Engineer: The target is a Deinococcus protein containing a lysozyme inhibitor LprI-like N-terminal domain, and this may be just one domain of it: MQRMLRNFTAAVLVAAGMTAGGTAQAQNNCNTPGNSFEDVYCLSKVFVKADDDLNVAYQKLLKRLSPRAQATLRRTQRAWVSARNTDCTATDSKMGDIIYIGCAVDRTTARTNFLNDRYRECISSGCQPAKLNE

The starting binder is a 64-residue minibinder: MVIKVKKKNREKFEEAMEKDGIIPFTSIDKLLIALKKVLKGKKKPPSAEEFMEALIKYFEKVEK

Folding the sequences together gives this model.
């Protein structure tokens, strides 16, 4: 129940506010029928914006946390960055190391939604430090 | 504008980019640095070809 409600809340928040006209909607605009260079170019712009938004969300949340909660978030955010790299890269026998940009955008957007949910808790009913272990 | 890049790296990027959404970098951190440099400060957005060549030029500087 809580996992499903958290997921639905994160999706609603992405649609309703934090990314109105933002990276999630721009991601749909990369479905152009152009060549593969156009698709990679479009996704690259979306990814840079998504990463910038992640860093903004992270810093905003840090400013609301106690020193102990900050230490937790710094640790789990470093783990998350490492997981994004592991999850969205592969080694191809011909091309070597490759990155799936769409994967990186999706992971980054989902984490931003998670951080924004934690921030909204901090400015309403109170921070939830136990949730920072994710 | 024509940017000189090594032929082997251009071919690698062309092959990878034919498979929509794939780019041949070793880590997302290096890719983000490259993308931000290639896309930053442009008064007019580059064409997809100009973007690719600038990205490969940066790749040649940071990948070994």
């Amino acid at each position: 129940m809580q996992r499903m409600l958290r997921n639905f809340t994160a999706a609603v928040l992405v649609a309703a506010g934090m990314t109105a006209g933002g990276t999630a909607q721009a991601q749909n605009n990369c479905n152009t029928p152009g060549n593969s260079f156009e698709d990679v170019y479009c996704l690259s712009k979306v990814f840079v914006k998504a990463d910038d938004d992640l860093n903004v969300a992270y810093q905003k949340l840090l400013k609301r946390l106690s020193p102990r909660a900050q230490a937790t978030l710094r640790r789990t955010q470093r783990a998350w960055v490492s997981a994004r790299n592991t999850d969205c890269t592969a080694t191809d026998s011909k091309m070597g190391d490759i990155i799936y940009i769409g994967c990186a955008v999706d992971r980054t957007t989902a984490r931003t939604n998670f951080l924004n949910d934690r921030y909204r808790e901090c400015i309403s009913s109170g921070c939830q430090p136990a949730k920072l272990n994710e | 504008m024509v940017i000189k890049v090594k032929k082997k790296n251009r071919e690698k990027f062309e092959e990878a980019m034919e498979k929509d959404g794939i780019i041949p970098f070793t880590s997302i951190d290096k890719l983000l640095i490259a993308l931000k440099k290639v896309l930053k400060g442009k008064k007019k957005p580059p064409s997809a070809e100009e973007f690719m060549e600038a990205l490969i030029k940066y790749f040649e500087k940071v990948e070994k």

What is the site like?

Analyst: It spans a helical face, including target F37, V40, Y41, F47 and V48, and a strand at D97 to I99. All structures and binding effects here are computed, with none tested experimentally.

Engineer: The first trial changes the binder's D to H at position 20 and S to E at position 27. Does it attach better?

Analyst: No, far less well, by prediction. H20 trades an acidic neighbor, target D39, for contact with target M95, but binder E15 loses its salt bridge to target K94. E27 remains peripheral.

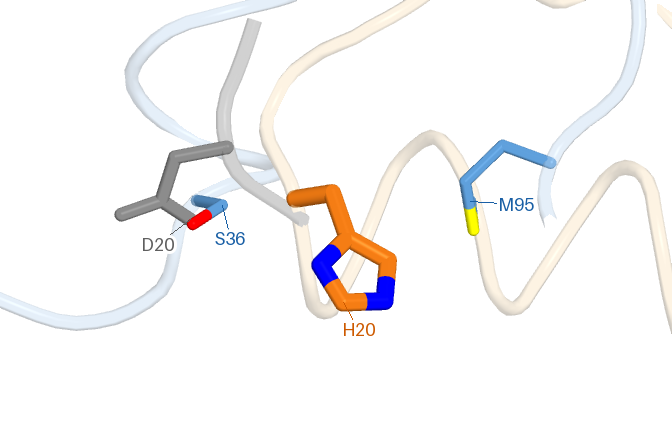
D to H at position 20, old binder overlaid on the new pose, with the old side chain gray, the new orange, and target S36 and M95 blue. The close-ups each come from a single predicted structure, whose polar contacts are dashed; the discussion ignores those that don't recur across predictions.

Engineer: Would E to Q at position 15 with L to Y at position 32 outcompete the baseline, our best design so far?

Analyst: No, it is expected to lose. Y32 adds a hydrogen bond to target D52, but two salt bridges disappear: binder 15 to target K94, and binder K36 to target D51.

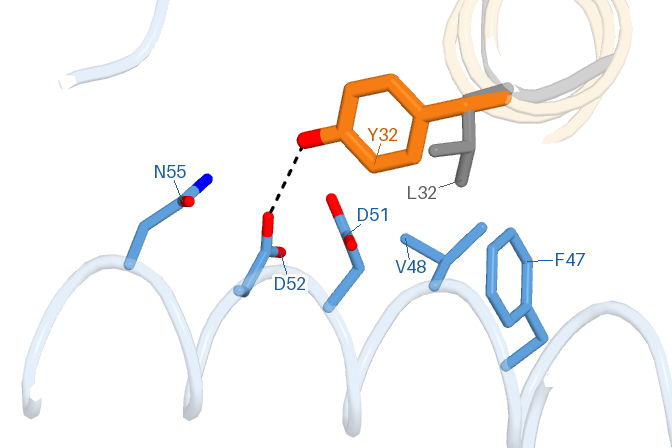
L to Y at position 32, old binder overlaid, near target F47, D51 and D52.

Engineer: Is binding enhanced by M to F at position 17 with F to I at position 51?

Analyst: No, predicted binding is diminished. F17 still covers target F37 and V40 but lacks the backbone hydrogen bond to S36. The smaller I51 keeps target Y41 and loses S44.

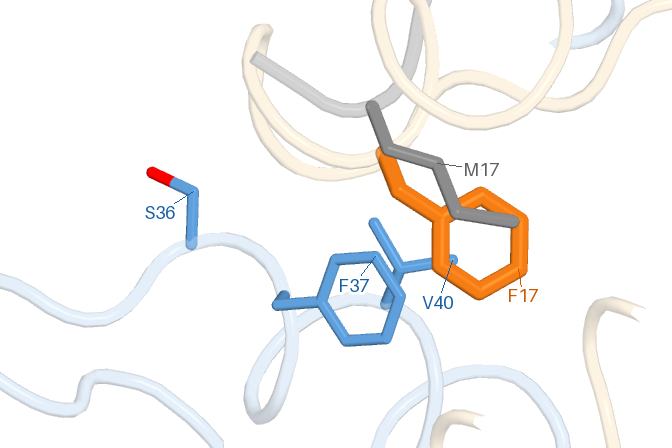
M to F at position 17, with target S36, F37 and V40.

Engineer: Do M to Y at position 17 and F to T at position 51 hurt binding?

Analyst: Yes, modeled binding suffers greatly. Y17 also lacks that hydrogen bond, and T51 misses target S44. A small polar residue probably covers this patch poorly.

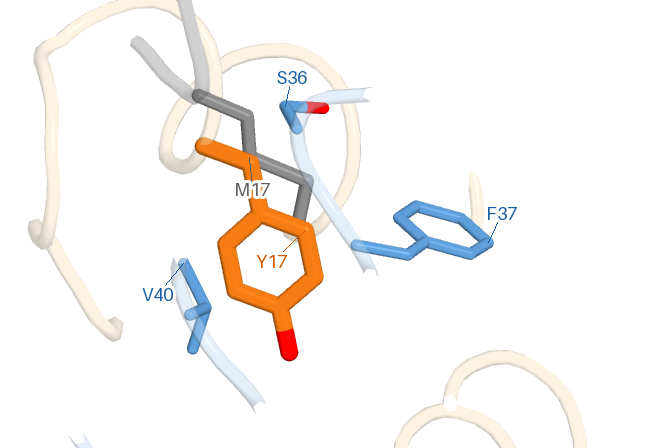
M to Y at position 17, with target S36, F37 and V40.

Engineer: Will E to K at position 15 with Y to E at position 58 bind worse?

Analyst: No, better, by prediction, so both carry forward. K15 gives up the bridge to target K94, and position 58 stays off the interface. Binder L31 gains target F47 and L39 gains S44, but other contacts vanish, leaving the cause unclear.

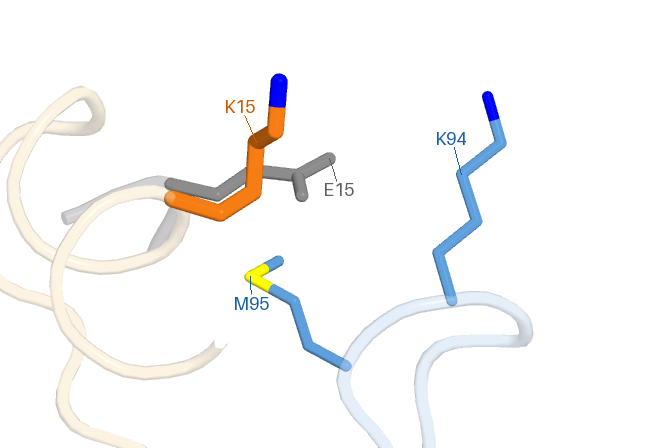
E to K at position 15, with target K94 and M95.

Engineer: Do I to Y at position 23 and L to G at position 39 make a weaker binder?

Analyst: Yes, a far weaker one is predicted. Y23 adds hydrogen bonds to target V40 and S44, but glycine gives up leucine's packing against target Y41, S44 and K45, and may destabilize the binder's second helix.

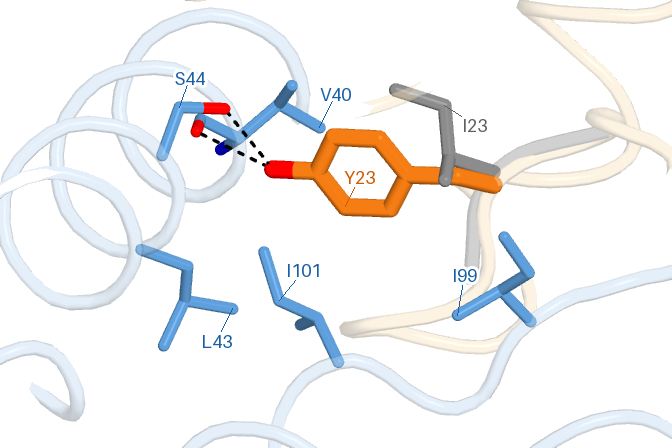
I to Y at position 23, with target V40, S44, I99 and I101.

Engineer: With M to T at position 17 and G to K at position 21, does it attach better?

Analyst: No, less well in the model. T17 and K21 hydrogen-bond to target S36 and N31 respectively, but glycine's backbone bond to target I101 disappears. That loop may need glycine's flexibility.

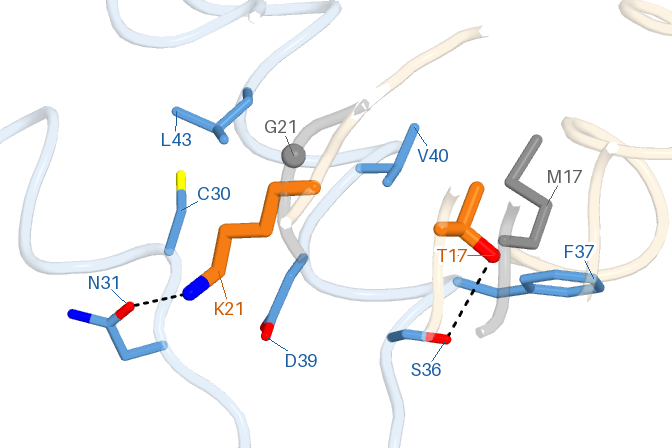
G to K at position 21 and M to T at position 17, with target N31, S36 and D39.

Engineer: Would K to D at position 12 with D to A at position 20 outcompete the baseline?

Analyst: No, it is expected to lose badly. D12 loses a light touch on target M95, while A20 replaces a like-charge pairing with packing on target D39. These contacts hardly explain the drop.

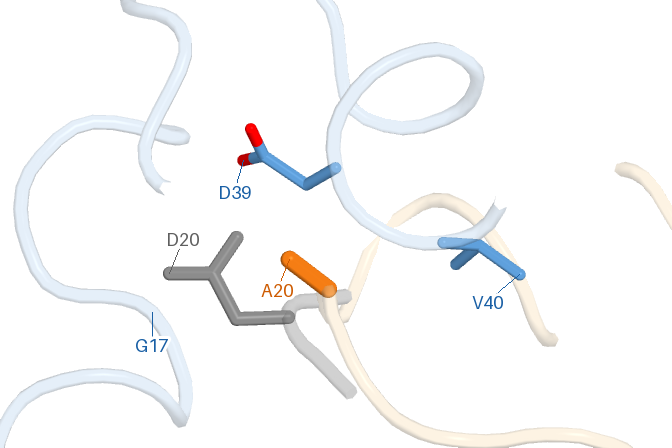
D to A at position 20, old binder overlaid, near target D39 and V40.

Engineer: Is binding enhanced by M to F at position 17 with K to Y at position 40?

Analyst: Yes, enhanced in the prediction, and both join the baseline. F17 keeps target F37 and V40, and Y40 reaches target V48, where lysine had no stable contact. Added nonpolar coverage may help. This also casts suspicion on I51 in F17's earlier loss, although the backgrounds differ.

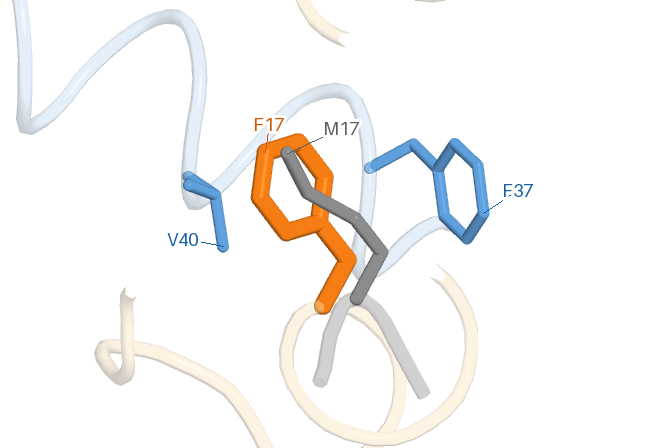
M to F at position 17, with target F37 and V40.

Engineer: Do R to Y at position 10 and A to S at position 34 hurt binding?

Analyst: Yes, predicted binding suffers. Neither position holds a lasting target contact before or after, so the interface offers no explanation.

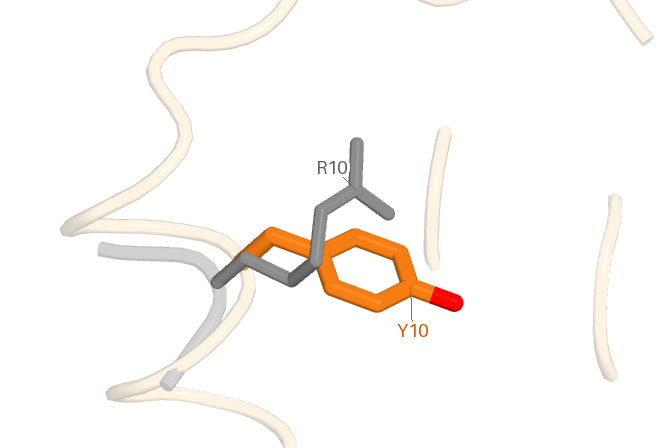
R to Y at position 10, with no target residue close enough to draw.

Engineer: Will L to I at position 31 with L to F at position 32 bind worse?

Analyst: Yes, far worse in the model. I31 keeps target I99, but F32 loses V48, and binder K36 loses its bridge to target D51. Tyrosine at 32 accompanied the same broken bridge, suggesting that rings crowd this spot.

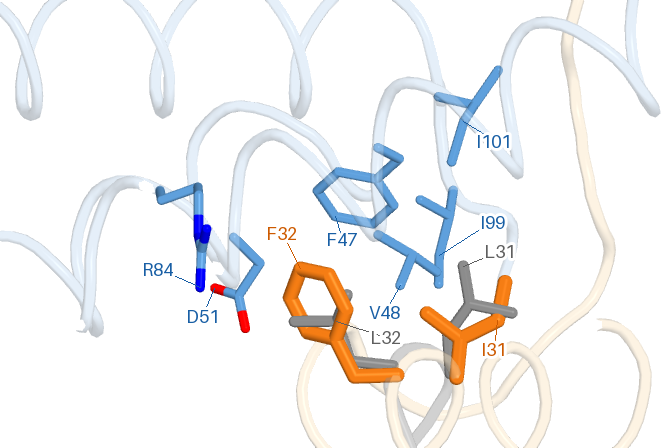
L to F at position 32 and L to I at position 31, with target F47, V48, D51 and I99.

Engineer: Do A to M at position 16 and D to Q at position 29 make a weaker binder?

Analyst: Yes, much weaker, as computed. M16 reaches target M95 and I98, but binder F17 leaves target F37 and G21 loses its bond to target I101. The added bulk may displace them. Q29 loses faint contacts with target V81 and R84.

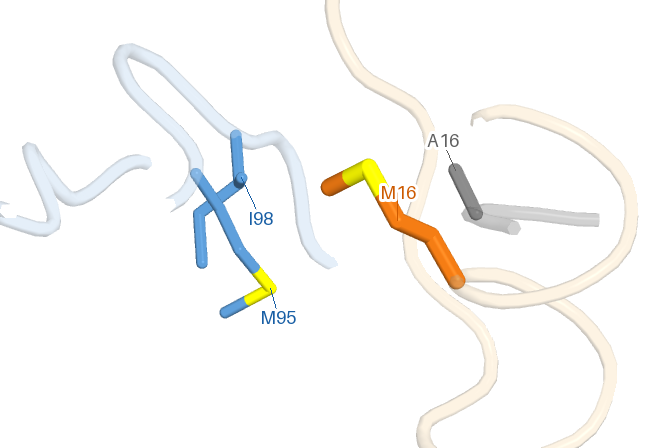
A to M at position 16, with target M95 and I98.

Engineer: With P to R at position 24 and F to E at position 51, does it attach better?

Analyst: No, it is predicted to attach far less well, and its placement is too uncertain to read contacts. Plausibly, charge suits the patch at target Y41 and S44 poorly, or the loop needs proline's rigidity.

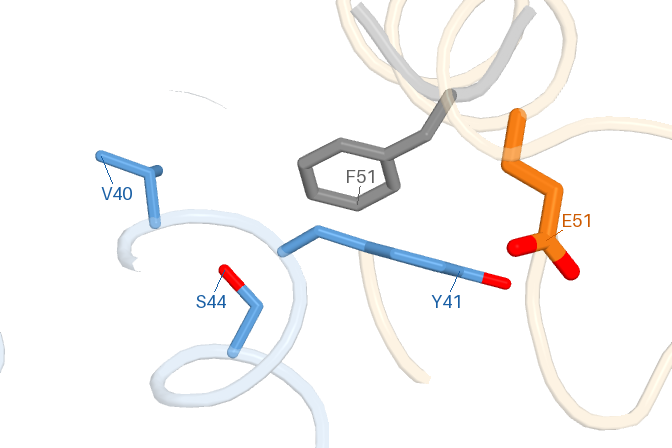
F to E at position 51, laid onto the earlier design's pose, with target V40, Y41 and S44.

Engineer: Would E to D at position 18 with E to K at position 49 outcompete the baseline?

Analyst: Yes, it is expected to win, and becomes the baseline. Glutamate only brushed target S36, whereas D18 makes a backbone hydrogen bond to it. Position 49 stays off the interface, though lysine may suit the acidic target surface nearby. Neither change is isolated.

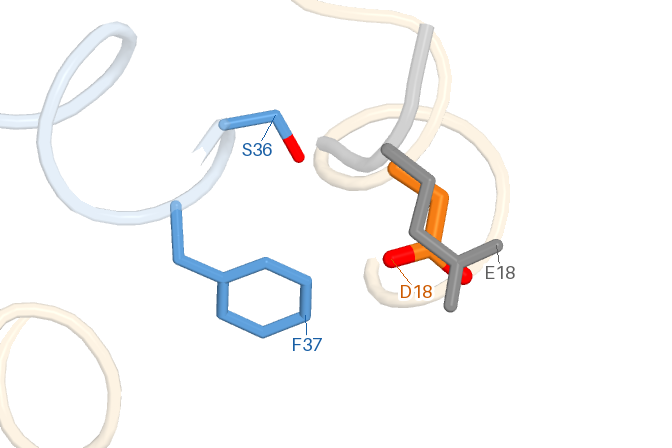
E to D at position 18, with target S36 and F37.

Engineer: Is binding enhanced by R to Y at position 10 with L to M at position 35?

Analyst: No, it is greatly diminished in the model. Y10 gains target F37 and M35 keeps S44 and V48, but binder F17 loses its backbone bond to target S36.

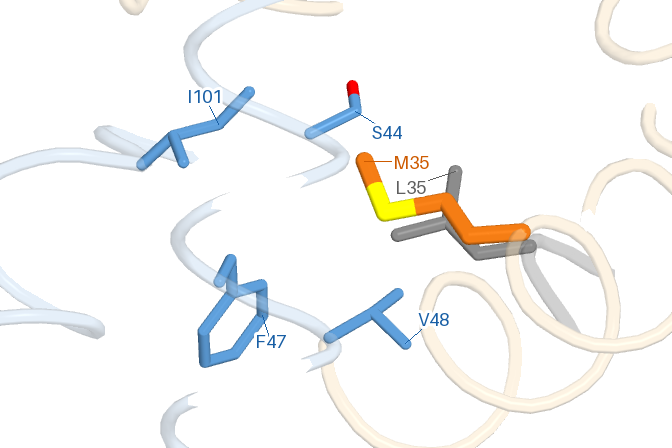
L to M at position 35, with target S44, F47, V48 and I101.

Engineer: Do D to E at position 29 and L to M at position 35 hurt binding?

Analyst: Yes, predicted binding suffers greatly, despite a new salt bridge from E29 to target R84. M35 keeps leucine's partners, and F17's bond goes again. Both large losses share M35, suggesting that branched leucine fits better.

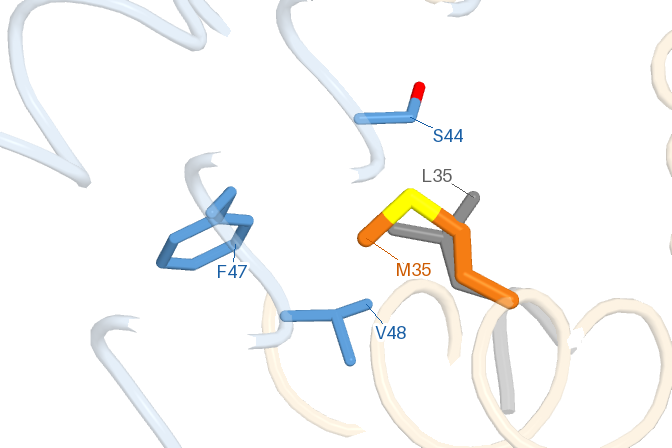
L to M at position 35, with target S44, F47 and V48.

Engineer: Will R to Y at position 10 with S to T at position 47 bind worse?

Analyst: Yes, worse, by prediction. Y10 finds no stable partner, T47 loses serine's light touch on target E38, and binder K15 and I22 leave target M95. Every trial with Y10 loses, for no clear reason.

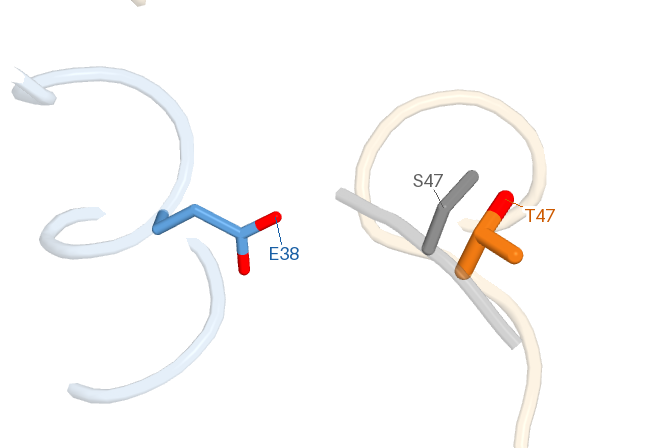
S to T at position 47, with target E38.

Engineer: Which design is best overall?

Analyst: The one carrying K15, F17, D18, Y40, K49 and E58. Its modeled interface is confident, and it is predicted to bind far better than the start: MVIKVKKKNREKFEKAFDKDGIIPFTSIDKLLIALKKVLYGKKKPPSAKEFMEALIKEFEKVEK

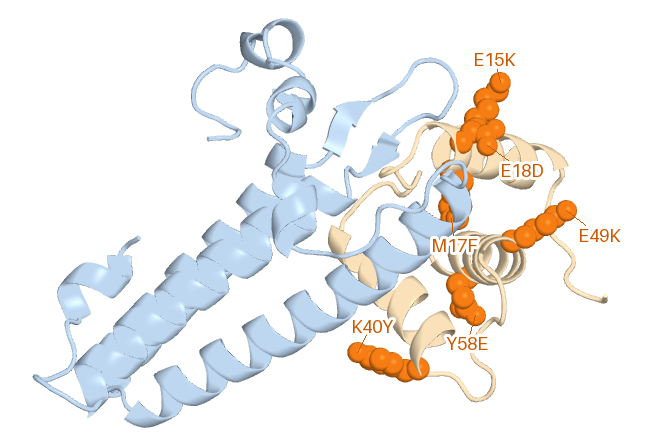
The final complex, target pale blue and binder pale orange, with side chains that differ from the start as orange spheres.

Engineer: What does this target want from a binder?

Analyst: The predictions favor a loop whose G21 and I23 bond to the backbone of target I101 and I99. Along the target's helical face, they favor hydrophobic binder residues: I28 and L32 on F47, L35 and L39 on V48, F17 on F37 and V40, and F51 on Y41 and S44. At the edges, binder K36 pairs with target D51 and D52, Y40 bonds to D52, and D18 to S36.

They disfavor rings at binder position 32, methionine at 35, bulk at 16 or 21, glycine at 39, and smaller or charged residues at 51. Since changes come in pairs, these preferences are inferences, but a new polar contact repeatedly fails to make up for losing an established one.